User: What is the target, and where is its site?

Advisor: It is a PepSY domain-containing protein from Tunicatimonas. The site spans acid-rich strands, neighbouring loops and a hydrophobic N-terminal helix. All structures and binding changes here come from computation, not observation.

User: The target sequence is: MIVSSGYKQLLIIFLVGGLSLYFEPSYAQNNVKEEVEKRIKAEEMPKAAMSILSDWLKDSRRVRFYYETDGDHQTYETKLIRNERHFSIEFDNSGVLMDIEELINTEQLPDAVIETIHNVLSRTYEKHKIRRIQRQFLPKNSDENLLNTILSFSEETEQFINYEIEVNVKEQSRMRAYEILFDAEGQILDQRLIVRRSLDNLLY

The starting 74-residue minibinder, our first incumbent, is: SSFGQRPKEERKEIMSKSWFLFYLRQLKKAIKAEDPEKTKRLGKEVIEYGEQLKDFPGYEEIEELLEAVKRLIS

Do binder mutations Arg25 to Tyr and Lys32 to Phe improve predicted binding?

Advisor: No, they worsen it. In helix 1, position 25 loses target Glu185, while Phe32 gains target Ile12 as binder Ile31 loses it. The added aromatics apparently bring little net packing.

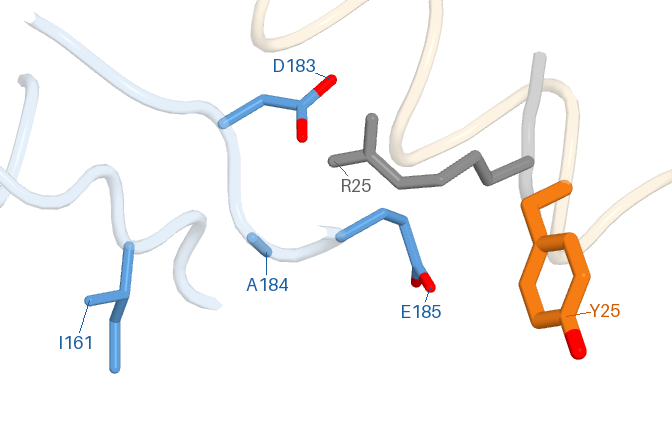
Arg25 to Tyr near target Asp183 and Glu185, with the old side chain gray, the new orange and target residues blue. The close-ups each come from a single predicted structure, whose polar contacts are dashed; the text follows the consensus of the predictions, so the two can differ.

User: How does the mutant with Met15 to Arg and Tyr49 to Phe compare with the incumbent?

Advisor: Ahead in predicted binding, so it takes over. Met15 only grazes the target, whereas Arg15 hydrogen-bonds to target Pro139's backbone, plausibly anchoring helix 1. Position 49, in helix 2, rests against target Lys140 either way. Neither mutation is tested alone.

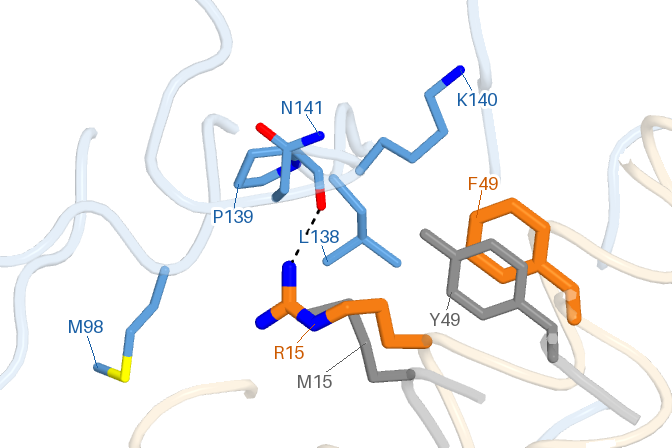
Met15 to Arg and Tyr49 to Phe near target Pro139 and Lys140.

User: What are Glu9 to Tyr and Gly58 to Trp likely to do to binding?

Advisor: Likely nothing, so the incumbent stays. Position 9 makes no lasting target contact either way. Loop residue Trp58 reaches target Phe23, but binder Lys17 loses it, perhaps an even trade.

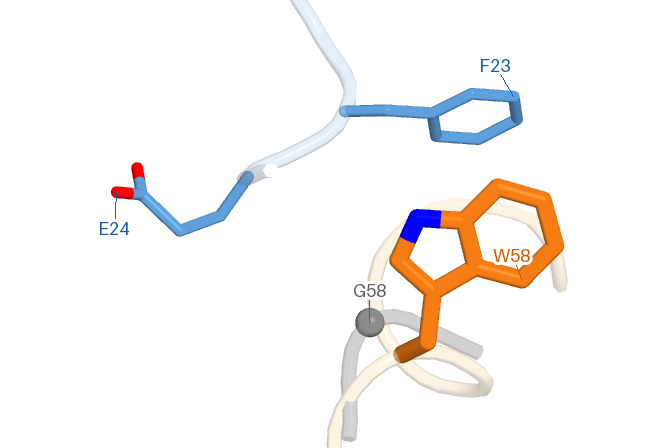
Gly58 to Trp near target Phe23 and Glu24.

User: Classify the affinity effect of Ser1 to Asn, Phe3 to Tyr, Gln5 to Met and Leu65 to Val.

Advisor: Enhancing, by prediction, and all are carried forward. In the N-terminal loop, Met5 gives up glutamine's hydrogen bonds but packs more widely, adding target Glu35 and Glu68 to Thr69, Asp70 and Thr75. That flexible side chain may suit the strand surface, though credit is shared. Asn1 hydrogen-bonds to target Ser88 instead of nearby glutamates, Tyr3 preserves the ring's packing, and Val65 loosens contact with target Phe14.

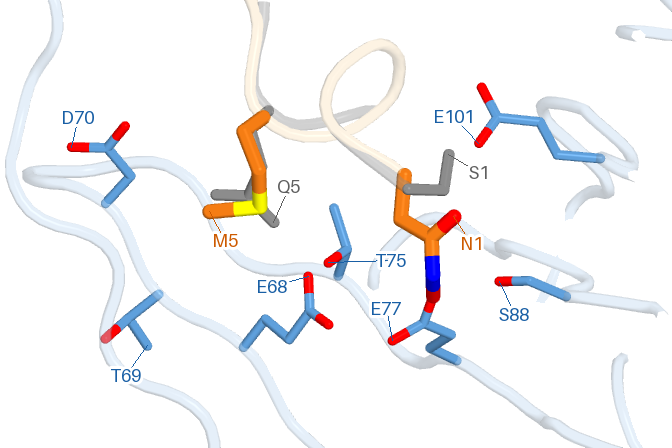
Gln5 to Met and Ser1 to Asn near target Thr69, Asp70, Thr75 and Ser88.

User: Do Leu53 to Ala and Glu61 to Tyr make a better binder?

Advisor: No, a worse one in the prediction. Tyr61, in helix 3, only brushes target Tyr22, which Glu61 packs against, and binder Lys17 and Phe20 lose target Phe23. Position 53 has no stable target contact, so shrinking it might act through the binder's fold.

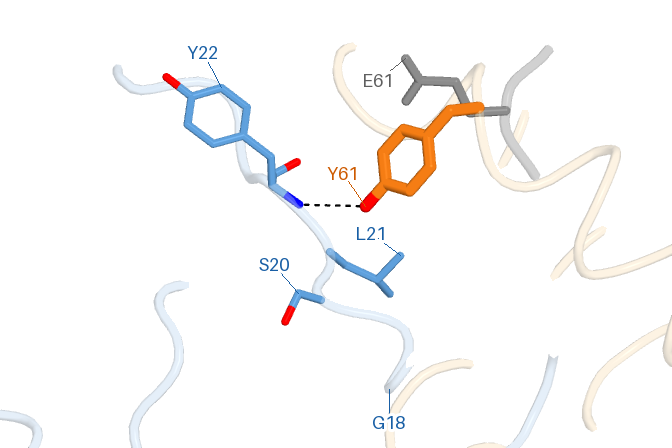
Glu61 to Tyr near target Leu21 and Tyr22.

User: How does the mutant with Gly4 to Lys, Trp19 to Ile, Gln26 to Thr and Glu45 to Tyr stack up?

Advisor: Far behind in predicted binding, with no reliable placement on the target. In the incumbent, Gly4's backbone hydrogen-bonds to target Glu90, Trp19 lies against the Pro139 loop, Gln26 meets Glu158 and Glu45 pairs with Lys140. Any of these could matter.

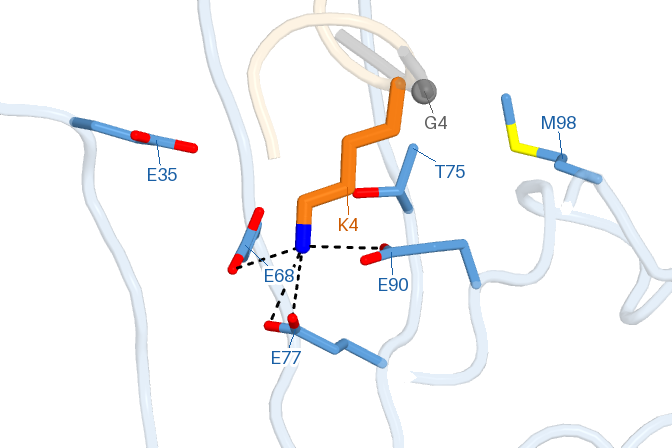
Gly4 to Lys near target Thr75, Glu90 and Met98.

User: What should I expect from Ser2 to Asp, Leu21 to Pro, Leu53 to Ala and Glu61 to Ser?

Advisor: Likely much weaker binding. Ser2 hydrogen-bonds to target Glu164 and Glu179. Aspartate probably repels them, despite forming salt bridges with target Lys33 and Arg192. Pro21 loses target Phe23 and may distort helix 1, Ser61 loses target Tyr22, and Ala53 stays out of contact.

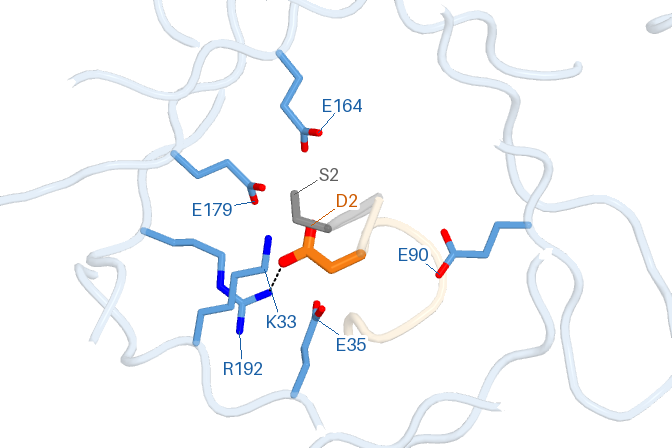
Ser2 to Asp near target Lys33, Glu164, Glu179 and Arg192.

User: Are Arg6 to Lys, Leu24 to Asn, Lys29 to Gln and Lys32 to Arg enhancing, neutral or detrimental?

Advisor: Detrimental to predicted affinity. Arg6 bridges target Glu179 and Asp190, while lysine, lacking arginine's broad charged head, keeps only Asp190. Asn24 gives up hydrophobic packing with target Leu19, and Gln29 drops a salt bridge to target Glu158. Position 32 holds no contact either way.

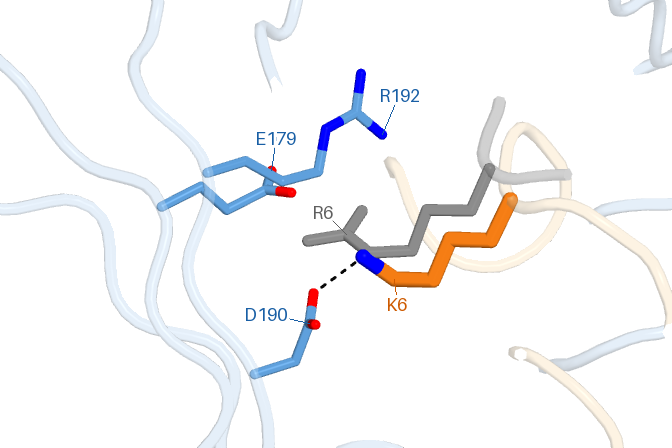
Arg6 to Lys near target Glu179, Asp190 and Arg192.

User: Do Arg25 to Glu and Glu34 to Asp improve the binder?

Advisor: No, predicted binding is about the same, and the incumbent stays. The binder sits differently: position 25 swaps a salt bridge with target Asp183 for a hydrogen bond to target Asn30, and Asp34 skims target Gln9. This says little about charge reversal in the original pose.

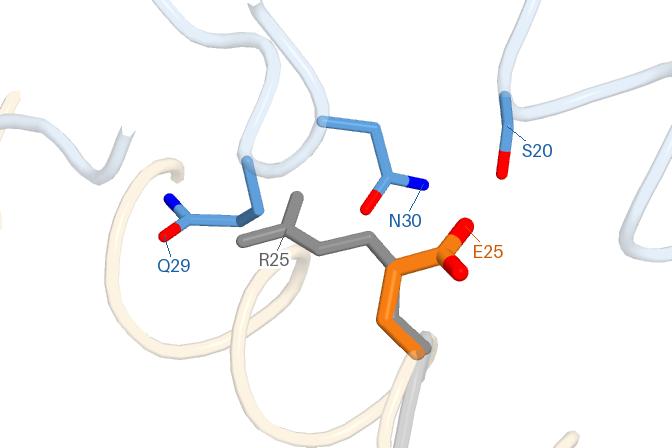
Arg25 to Glu near target Gln29 and Asn30, with the old binder laid onto the new pose.

User: Where does the mutant with Tyr3 to Ala, Lys17 to Tyr, Leu21 to Tyr and Glu64 to Gln stand?

Advisor: Far behind by prediction, with no dependable pose. Alanine removes the ring lying against target Met98, Asp99 and Leu138, and tyrosines might crowd target Phe23, where Lys17 and Leu21 pack. Glu64 has little contact to lose. The cause cannot be singled out.

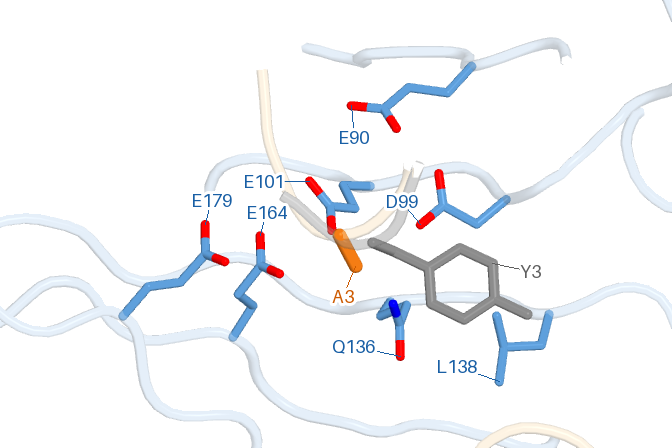
Tyr3 to Ala near target Asp99 and Leu138.

User: What are Pro7 to Ser, Lys8 to Pro and Trp19 to Phe likely to do?

Advisor: Likely enhance binding, making this the incumbent. Phe19 keeps tryptophan's contacts with target Pro139, Lys140 and Phe160 and adds Leu138, so the smaller ring may fit better. Ser7 eases off target His73, and binder Arg6 gains a hydrogen bond to target Gln191's backbone. Pro8 has no lasting contact but could stabilise the start of helix 1.

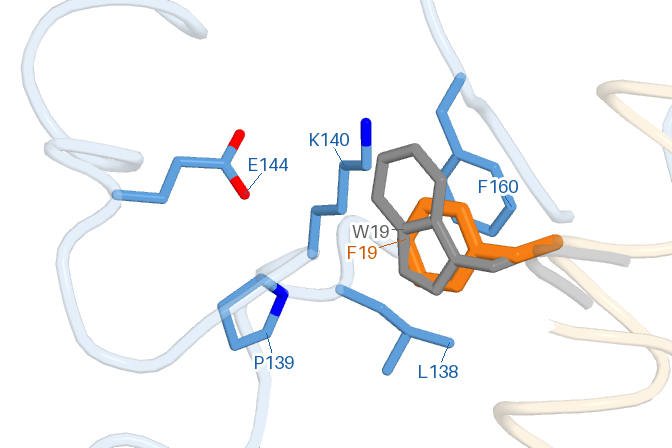
Trp19 to Phe near target Leu138, Pro139, Lys140 and Phe160.

User: How would you classify Gly4 to Ala, Phe22 to Lys and Arg71 to Lys?

Advisor: Detrimental to modelled affinity. Phe22 spreads across target Glu158, Gln159 and Phe160, but lysine retains only Phe160. Lys71 loses target Tyr7. Ala4 presses closer to target Glu90 and Met98, while binder Arg6 loses its bond to Gln191.

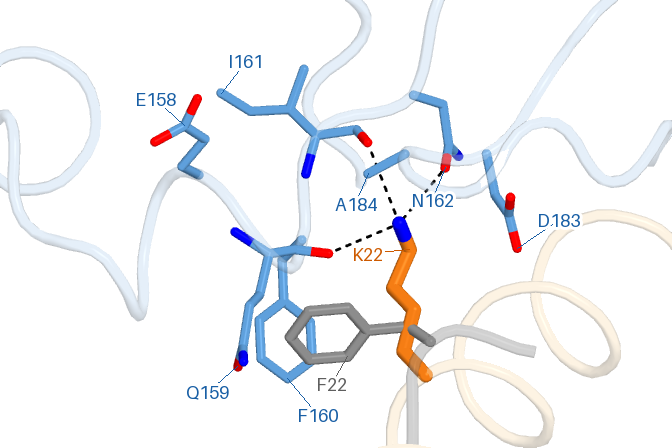
Phe22 to Lys near target Glu158, Gln159 and Phe160.

User: Do Gly4 to Ala and Phe22 to Lys alone make a better binder?

Advisor: No, a worse one, as computed, so the pair is costly even with Arg71 intact. Lys22 hydrogen-bonds to target Glu158's backbone but leaves Phe160. Ala4 again adds packing while Arg6's bond to target Gln191 disappears. Either lost aromatic contact or a shifted binder loop could explain it.

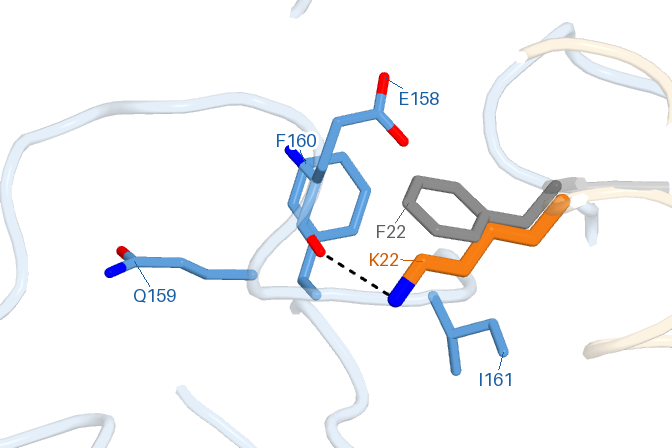
Phe22 to Lys near target Glu158, Phe160 and Ile161.

User: How does the mutant with Asn1 to Leu, Arg6 to Phe, Glu10 to Lys and Ala68 to Arg compare?

Advisor: Far behind in predicted binding. Phe6 cannot keep arginine's salt bridge to target Asp190, and Lys10 taking it over apparently fails to compensate. Leu1's backbone bonds to target Glu179 where Asn1's bonds to Glu35, suggesting a displaced N-terminus. Arg68 brings charge against the target's hydrophobic helix, trading Leu15 for Leu11.

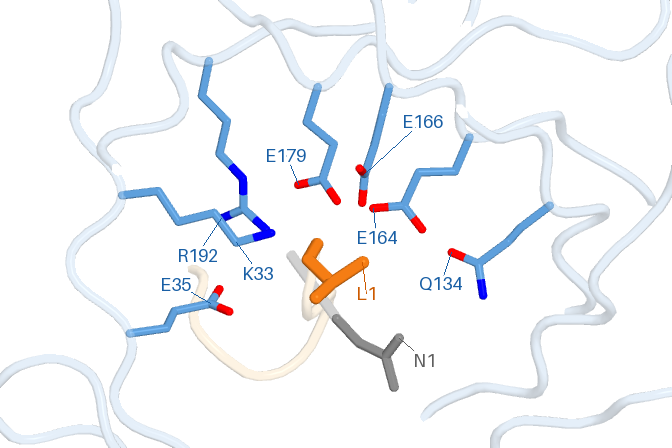
Asn1 to Leu near target Glu35 and Glu179.

User: What is the likely effect of Gly4 to Ala and Phe22 to Lys with Leu42 to Tyr?

Advisor: Likely diminished binding. Position 42, in helix 2, stays off the target. Lys22 again abandons target Phe160 and Ala4 packs against target Glu90 and Met98, so the same pair is probably responsible.

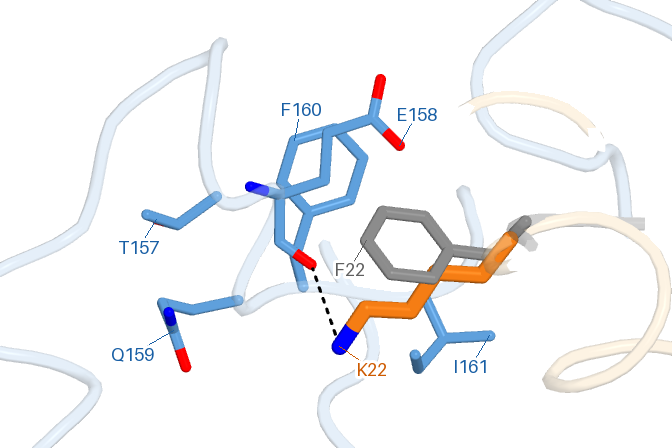
Phe22 to Lys near target Glu158, Gln159 and Ile161.

User: Classify Met5 to Ser with Glu45 to Tyr.

Advisor: Detrimental, in the prediction. Ser5 gains hydrogen bonds to target Glu35, Asp70 and Arg192 but forfeits methionine's packing on Thr69, His73 and Thr75. Tyr45 replaces a salt bridge to target Lys140 with a hydrogen bond and packing. The new bonds seemingly do not repay the lost coverage and charge pairing.

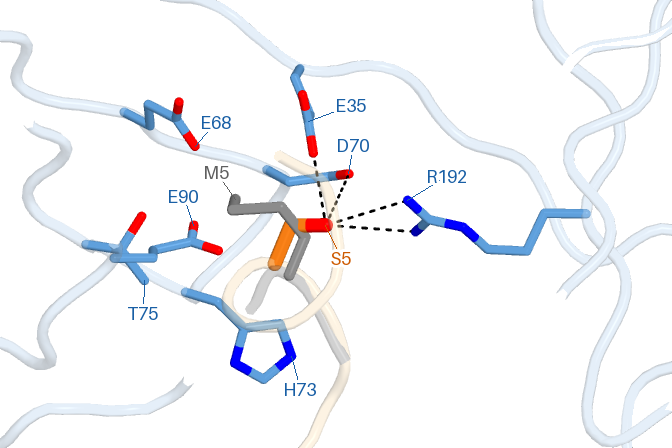
Met5 to Ser near target Glu35, Asp70, His73 and Thr75.

User: Which design is best overall, and what does this target want?

Advisor: The incumbent, predicted to bind far better than the start. It carries Asn1, Tyr3, Met5, Ser7, Pro8, Arg15, Phe19, Phe49 and Val65.

Its sequence is: NSYGMRSPEERKEIRSKSFFLFYLRQLKKAIKAEDPEKTKRLGKEVIEFGEQLKDFPGYEEIEEVLEAVKRLIS

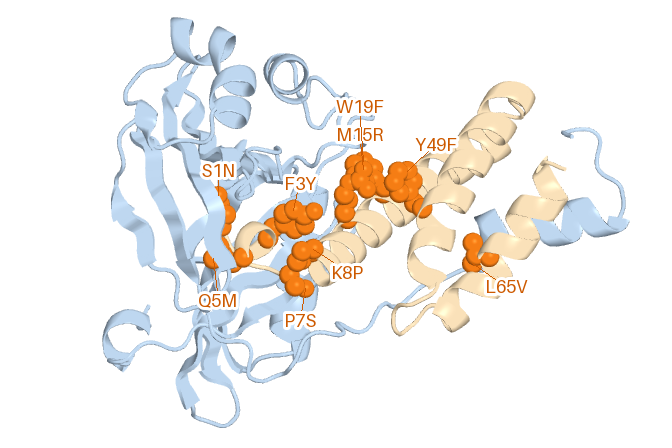
The whole final complex, with the target pale blue, the binder pale orange and changed side chains as orange spheres.

Advisor: Although the mutations come in groups, the predictions favor a consistent arrangement. Along the target's strands, the binder's loop does best with neutral Ser2 by Glu179, an aromatic at 3 against Met98 and Leu138, Gly4, Met5 across Thr69 and Thr75, and Arg6 paired with Asp190.

At the target's loops, they favor binder Arg15 bonding to Pro139's backbone, phenylalanines at 19 and 22 against Phe160, Leu21 against Phe23, and Glu45 paired with Lys140. Small hydrophobic residues, such as binder Ala68, suit the target's N-terminal helix.

They disfavor mutants with an acid at 2, proline within helix 1, a replaced Arg6, Ala4 combined with Lys22, or lost packing and salt bridges, even where new hydrogen bonds appear.